The target is a UspA domain protein from Desulfurococcaceae.

Target sequence: MAYKEAPTYEISFMFRRILVPIDGSENSLKALDLAADLAKHYGSHVTVIFAKPKGYNADFKPLEKARKRIENKGIDAEFKELEFDPAENSTAGKILEEIVNGNYDLVVMGARGRTLSSEITIGSKALSIASNSPVTVIIVR

Starting minibinder sequence: PSPEAREAIEEALDASRKIYAAHGDDYQAKVQAVEIGPGEFALVFQRLPGVLLSSEIRKLEEQLAQ

Folding the sequences together gives this model.
Amino acid sequence: MAYKEAPTYEISFMFRRILVPIDGSENSLKALDLAADLAKHYGSHVTVIFAKPKGYNADFKPLEKARKRIENKGIDAEFKELEFDPAENSTAGKILEEIVNGNYDLVVMGARGRTLSSEITIGSKALSIASNSPVTVIIVR
Amino acid sequence: PSPEAREAIEEALDASRKIYAAHGDDYQAKVQAVEIGPGEFALVFQRLPGVLLSSEIRKLEEQLAQ
Repeated sequence: MAYKEAPTYEISFMFRRILVPIDGSENSLKALDLAADLAKHYGSHVTVIFAKPKGYNADFKPLEKARKRIENKGIDAEFKELEFDPAENSTAGKILEEIVNGNYDLVVMGARGRTLSSEITIGSKALSIASNSPVTVIIVR
Repeated sequence: PSPEAREAIEEALDASRKIYAAHGDDYQAKVQAVEIGPGEFALVFQRLPGVLLSSEIRKLEEQLAQ
């Protein structure tokens, strides 16, 4: 038998707490779909965050889009808005603070923001987070 | 999302762990490109305990030197 060394047992420890940064773009919501599928299989707790710069237009509601995207998947999810002052921090910086200060096993995020062309493989935000994260990062292209 | 996408991610994470266990000090953390569907890819930046700590410190030092 082509046995895979009990990967479900070892992998389940890698998926207990999953962080999913989103910005309302379809690419970020595709990353959320992957995280939700993992969570459904492993019983993970998913934390979905939007890093919101102070002064941001309230008409745009990325967390509502995220909630609707996964509402029927039956997973354990919470949704958090993380406000920051753009004069003192950045979107990537705020997300990295959450990664460092939280107790996450995995980060799943999109490769691109709302404004990047689909021809760009990885945006600067995603690359900065993946390069500086102390936990495993999966970037969905 | 499909079972194939989940399994592809699992295999990538497990393979990197096995390589580290076999090679130790010679292993560098790798970025893996994983096909998660027809023409759909994810990039996996895996952190392994010993390697991740050393790599993280080096990255911070390089950033501070700029």

All structures and binding outcomes here are computational predictions, and none comes from an assay.

## Variant 1: S2H

The starting design had no reliable placement on the target, so no contacts could be assigned to its Ser2, in the N-terminal loop. S2H was flagged as probably indistinguishable from the start in predicted binding. The histidine found no consistent partner, and the start remained the current lead.

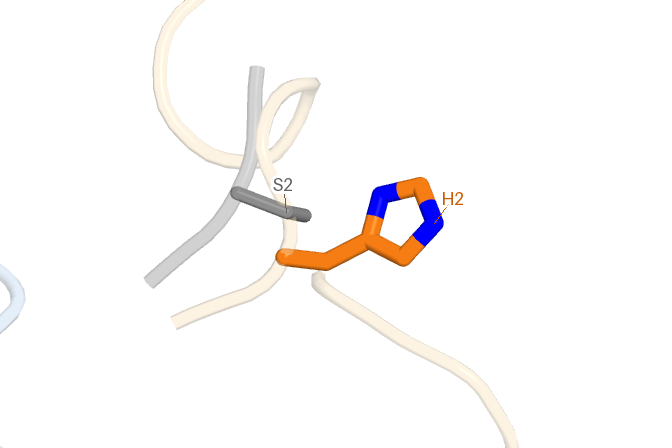
S2H, with the old binder laid onto the new pose, the old side chain gray and the new one orange; target residues, blue in close-ups, are too distant to appear. Throughout, dashed lines are the polar contacts of just the one model drawn; the discussion ignores those that don't recur across predictions.

## Variant 2: K59R

K59R exchanged one positive side chain for another in the binder's second helix, where Lys59 had no assignable contacts. This binder was predicted to bind about as avidly as the current lead. Its placement stayed uncertain, and the change was not kept.

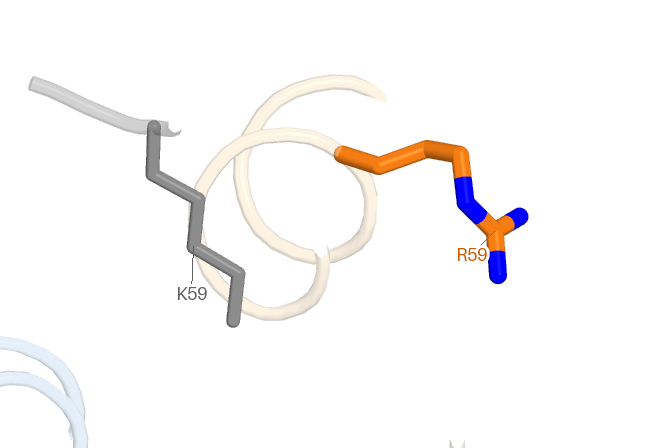
K59R, with the old binder laid onto the new pose and no target residue near enough to draw.

## Variant 3: L13V and F41D

L13V shortened a side chain in the binder's first helix, and F41D replaced a ring with an acid in its second strand. Neither old residue had known contacts. Under these changes, predicted affinity went down. No dependable pose emerged, though losing hydrophobic bulk may have weakened the binder's fold.

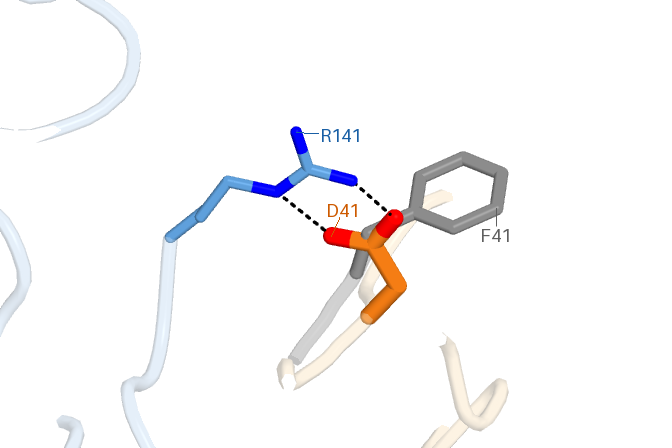
F41D, shown with the target's Arg141.

## Variant 4: L43Y and R47E

In the binder's second strand, still without defined partners, L43Y introduced a bulky ring and R47E reversed a charge. The variant gave a predicted loss of affinity. It had no settled pose, so contacts could not show which change mattered.

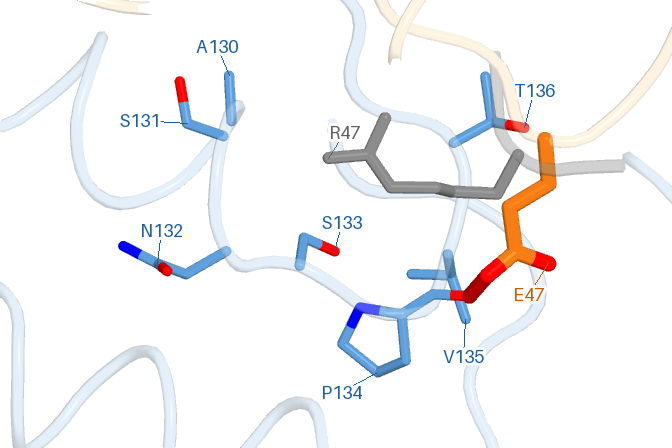
R47E, beside the target's stretch from Ala130 to Thr136.

## Variant 5: L43Q

L43Q put a polar amide in place of the binder's Leu43, whose contacts were unknown. For this variant, binding was expected to be weaker than the current lead's. The pose remained unresolved. Glutamine and the earlier tyrosine both carry polar groups, so this position may prefer a purely hydrocarbon side chain.

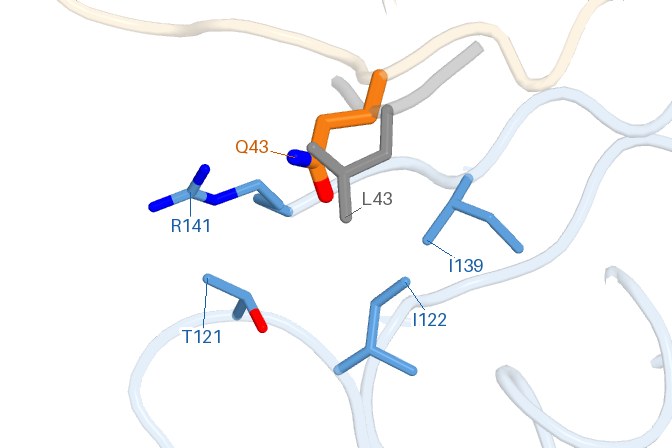
L43Q, among the target's Thr121, Ile122, Ile139 and Arg141.

## Variant 6: F45K and Q46L

F45K and Q46L made one second-strand residue of the binder charged and its neighbor hydrophobic. Neither had an established partner. The resulting binder was predicted to bind less avidly than the current lead. It could not be placed reliably, and the effects of the two changes could not be separated.

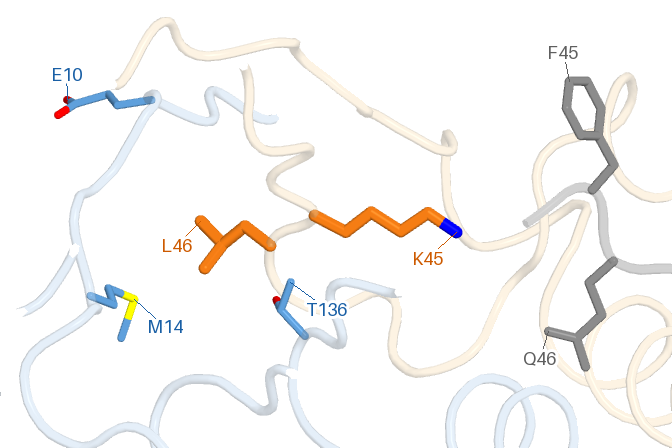
F45K and Q46L near the target's Glu10, Met14 and Thr136, with the old binder laid onto the new pose.

## Variant 7: F45Y

F45Y added only a hydroxyl to the binder's Phe45, whose surroundings were still undefined. Under this change, computed affinity fell. There was no trustworthy pose to explain why, although a hydroxyl can be costly if buried without a hydrogen-bond partner.

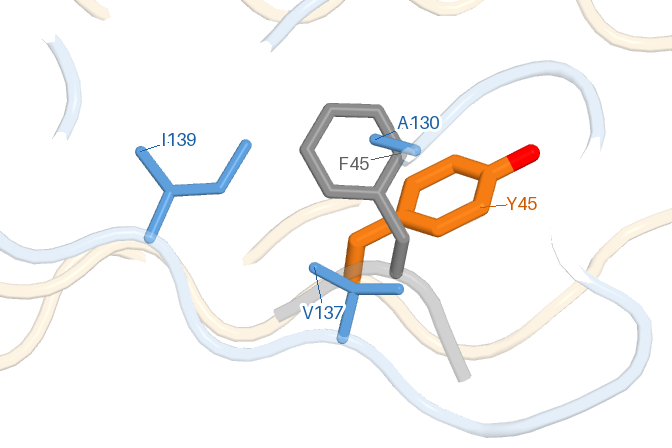
F45Y, with the target's Ala130, Val137 and Ile139.

## Variant 8: P3K and Q46L

P3K replaced the proline at the start of the binder's first helix, and Q46L returned in the second strand. Neither old residue had assignable contacts. The variant gave a large predicted gain in affinity and became the current lead, carrying both changes forward.

The binder now took a definite pose, with its Leu46 against the target's Thr136 and its Lys3 making no lasting contact. Leucine plausibly suited the threonine's methyl group, but neither change was tested alone. The contrast with variant 6 suggests that F45K was the liability there, or that P3K was needed here.

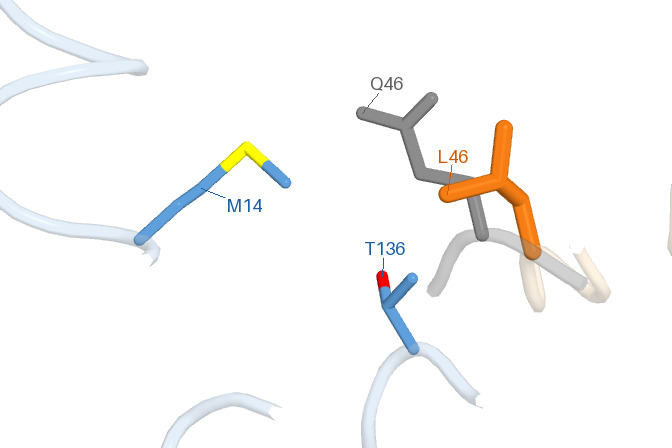
Q46L, with the target's Met14 and Thr136.

## Variant 9: E7L and Y27R

E7L changed the binder's Glu7, which grazed the target's Arg141 from the first helix. Y27R changed a loop tyrosine that rested on the target's Ser131. For this pair, binding was expected to be weaker than the current lead's.

Leu7 had no regular partner, Arg27 only brushed the serine, and the pose shifted. The binder's Ala15 replaced its Lys18 against the target's Leu127, and its Tyr20 reached the target's Ser131, but its Glu11 lost a salt bridge to the target's Arg141. The new contacts apparently did not make up for the old.

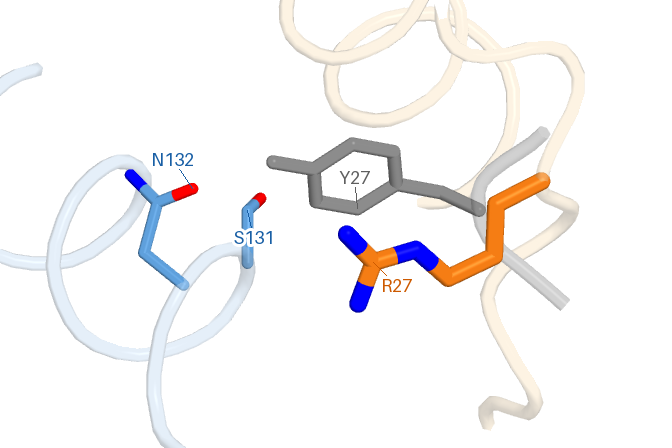
Y27R, beside the target's Ser131 and Asn132.

## Variant 10: D14E and Y27A

D14E lengthened the binder's Asp14, a first-helix residue with no persistent target contact, while Y27A removed the ring lying on the target's Ser131. The pair was flagged as probably binding far more loosely than the current lead in the prediction. The defined pose disappeared. Losing the ring is a plausible cause, though D14E may have contributed.

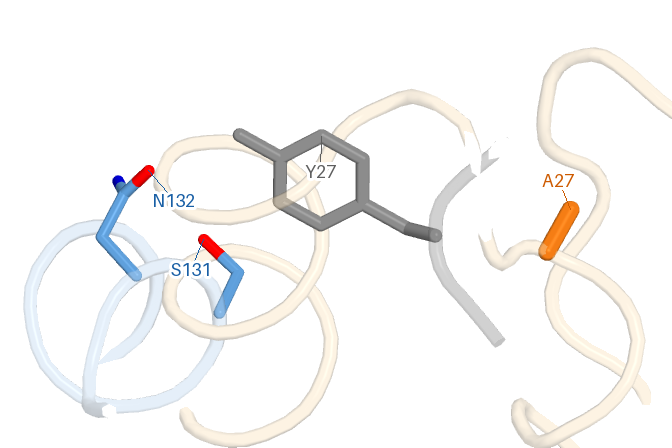
Y27A near the target's Ser131 and Asn132, with the variant laid onto the earlier design's pose.

## Variant 11: D14I and V44Y

D14I made the same aspartate hydrophobic. V44Y enlarged the binder's Val44, which lightly touched the target's Thr136, Val137 and Ile138 from the second strand. This binder was predicted to bind far less avidly than the current lead. It had no reliable placement. Tyrosine may have crowded the target's strand, or Asp14, replaced in the previous variant too, may matter within the binder.

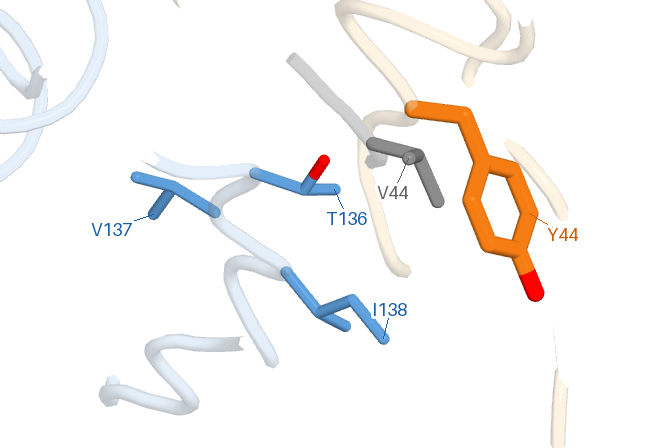
V44Y, with the target's Thr136, Val137 and Ile138.

## Variant 12: F41Y and A42S

F41Y and A42S each added a hydroxyl to the binder's second strand, where Phe41 skimmed the target's Arg141 and Ala42 skimmed the target's Ile138 through Arg141. Under these changes, predicted affinity dropped sharply. The pose became uncertain, perhaps because polar groups suited this largely hydrophobic stretch poorly.

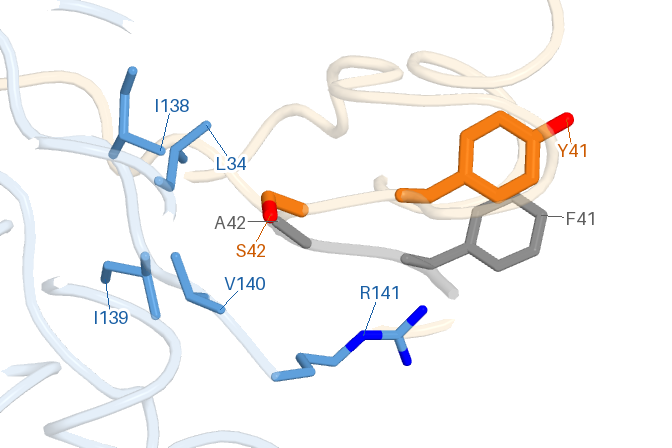
A42S and F41Y, with the target's Leu34 and Ile138 through Arg141.

## Variant 13: D26K

D26K reversed the charge of the binder's Asp26, a loop residue with no sustained target contact. The variant gave a large predicted loss of affinity. The pose was lost too, which the contacts do not explain. The aspartate may have helped shape the loop carrying the binder's Tyr27.

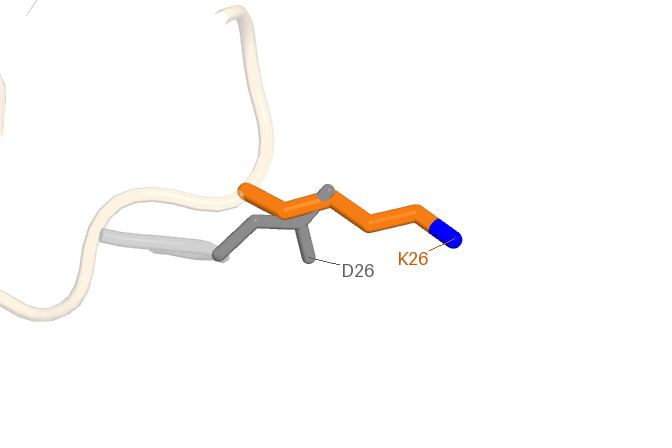
D26K, with the variant laid onto the earlier design's pose and no target residue within drawing range.

## Variant 14: E11D and A42V

E11D shortened the binder's Glu11, a first-helix residue that lay against the target's Arg141 and formed a salt bridge with it. A42V enlarged the alanine that skimmed the target's Ile138 through Arg141. For this variant, binding was expected to be stronger than the current lead's, and both changes were carried forward.

The binder's Asp11 kept the salt bridge and rested against the target's Thr121, while its Val42 packed against the target's Ile138 and Val140. Valine favors strands and probably filled space that alanine had left open, although either change could account for the gain.

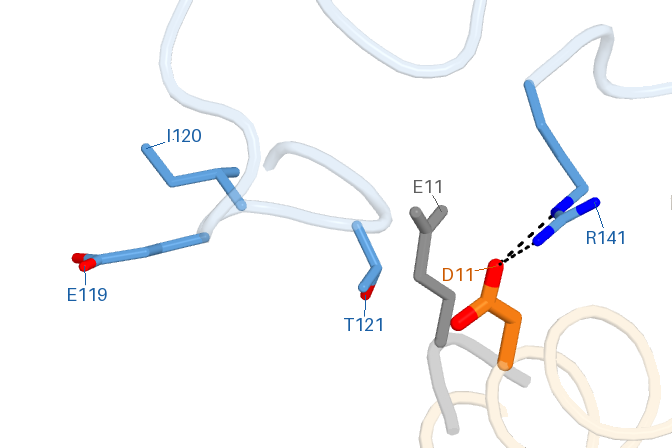
E11D, with the target's Glu119, Ile120, Thr121 and Arg141.

## Variant 15: A8V and Q63G

A8V enlarged the binder's Ala8, which just reached the target's Arg141 from the first helix. Q63G removed a second-helix side chain that had no regular target partner. The prediction flagged this pair as probably much looser than the current lead. No dependable pose remained. Valine and glycine both favor helices less than the residues they replaced, so the fold may have suffered.

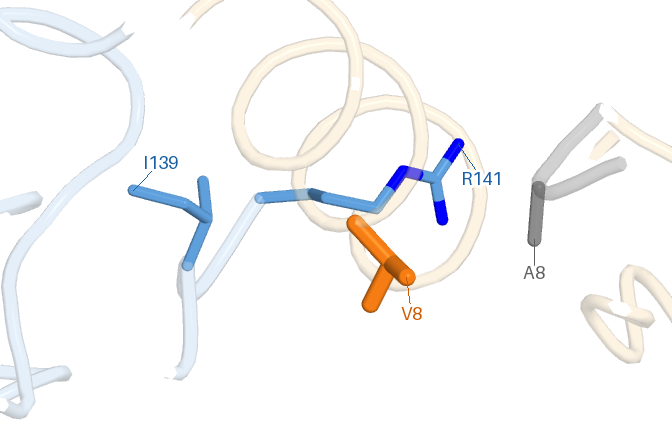
A8V near the target's Ile139 and Arg141, with the variant laid onto the earlier design's pose.

## Variant 16: P1M

P1M replaced the binder's first residue, a proline with no consistent target contact. This binder was predicted to bind more avidly than the current lead, and took its place.

Met1 had no consistent contact either, but the interface changed elsewhere. The binder's Ile19 met the target's Ala130, and its His23 hydrogen-bonded to the side chain and backbone of the target's Ser131. In exchange, the binder's Tyr27 lost its bond to that backbone, and its Ile36 and Phe45 left the target's Leu34 and Leu127, respectively. Better seating of the first helix may explain the gain, but how Met1 would cause it is unclear.

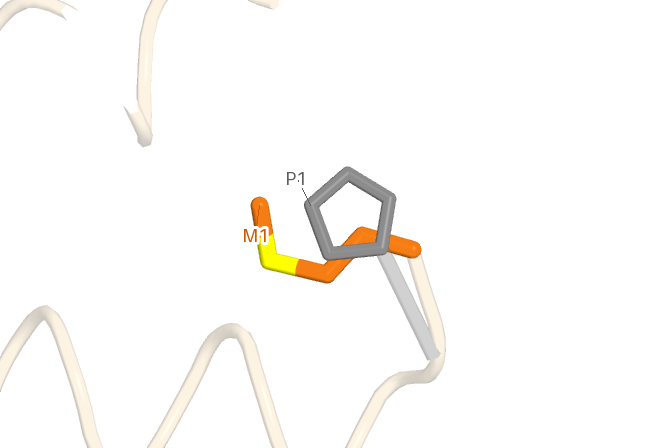
P1M, with no target residue close enough to show.

## Variant 17: F45I and R47M

F45I and R47M both altered the binder's second strand. Phe45 lay against the target's Ile139 and bonded backbone to backbone with the target's Val137. Arg47 hydrogen-bonded to the backbone of the target's Ser133, rested on its Val135 and made a main-chain bond to its Thr136. Under these changes, computed affinity fell steeply.

Ile45 kept the phenylalanine's contacts and added packing on the target's Ala130 and Val137, but Met47 kept only the Val135 contact. The binder's Tyr27 gained a bond to the backbone of the target's Ser133, while its Ile19 left the target's Ala130 and its His23 lost bonds to the target's Ser131 and Asn132. The lost hydrogen bonds probably outweighed the added packing.

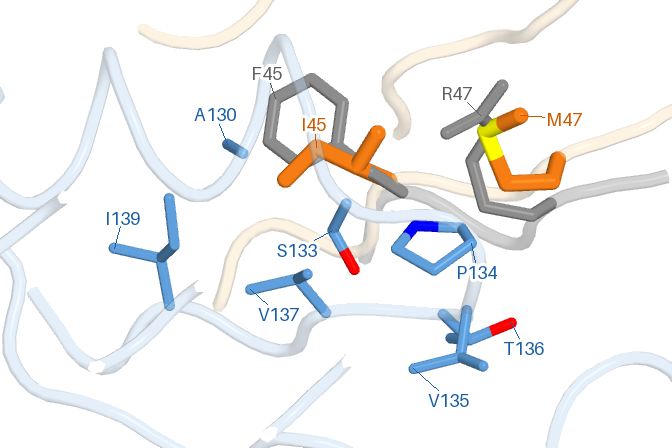
F45I and R47M, with the target's Ala130, Ser133 through Val137, and Ile139.

## Variant 18: Y27T

Y27T shrank the binder's Tyr27, which covered the target's Ala130 and Ser131 and hydrogen-bonded to the alanine's backbone. The variant gave a predicted loss of affinity against the current lead.

Thr27 only grazed the serine. The binder's Ile36 and Phe45 gained packing, but its Ile19 left the target's Ala130 and its His23 lost its bonds to the target's Ser131. Together with the arginine and alanine variants, this single change suggests that the site favors tyrosine's broad ring.

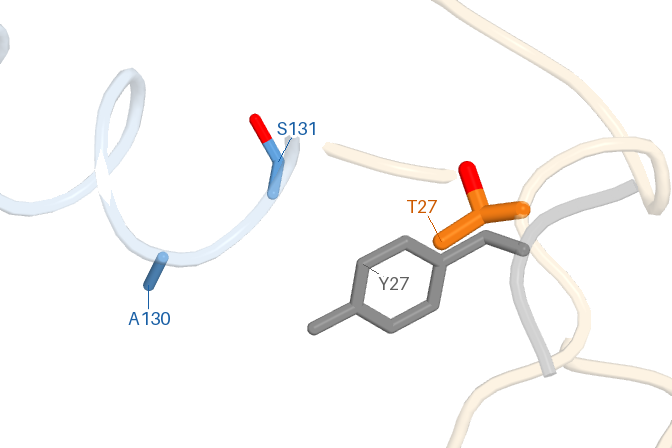
Y27T, with the target's Ala130 and Ser131.

## Variant 19: V42M and F45L

V42M lengthened the binder's Val42, which sat against the target's Ile138 and Val140, and F45L replaced the ring lying on the target's Ile139. For this variant, binding was expected to be far weaker than the current lead's.

Met42 retained only the Val140 contact. Leu45 kept the backbone bond to the target's Val137 but moved from its Ile139 to its Ala130 and Ser131. The binder's Tyr27 gained a bond to that serine's backbone, while its Ile19 and His23 again lost contacts. Both replacements were hydrophobic, so shape probably mattered as well as hydrophobicity.

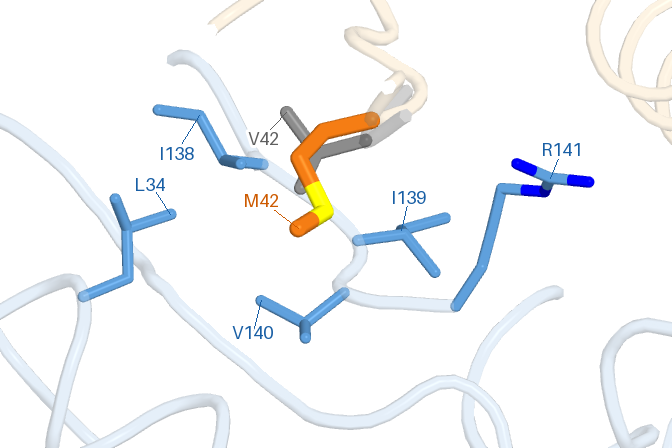
V42M, with the target's Leu34 and Ile138 through Arg141.

## The final design

The best design was variant 16, which carried P1M, P3K, E11D, A42V and Q46L and was predicted to bind far more strongly than the start.

Final sequence: MSKEAREAIEDALDASRKIYAAHGDDYQAKVQAVEIGPGEFVLVFLRLPGVLLSSEIRKLEEQLAQ

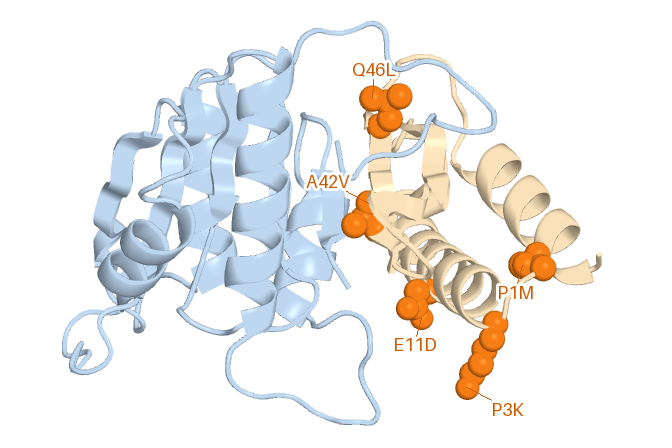
The final complex, with the target pale blue, the binder pale orange and the side chains that differ from the start as orange spheres.

The predictions favor a binder strand that pairs with the target's strand, through backbone hydrogen bonds from the binder's Leu43 and Phe45 to the target's Ile139 and Val137. Its side chains are best kept hydrophobic and closely sized: valines at 42 and 44 against the target's Ile138, leucine at 43 against its Ile122, phenylalanine at 45 against its Ile139 and leucine at 46 against its Thr136.

Around that strand, the favored binder offers acids at 11 and 35 to the target's Arg141 and Lys4, and arginine at 47 to the backbone of the target's Ser133. Its Lys18 and Ile19 cover the target's Leu127, while its His23 and Tyr27 bring hydrogen-bonding rings to the target's helix end, from Ala130 to Asn132.

The predictions disfavor added polar groups at binder positions 41 to 45, smaller or charged replacements for Tyr27, loss of Arg47, charge reversal at Asp26 and residues that weaken the helices, though several of these lessons rest on paired changes.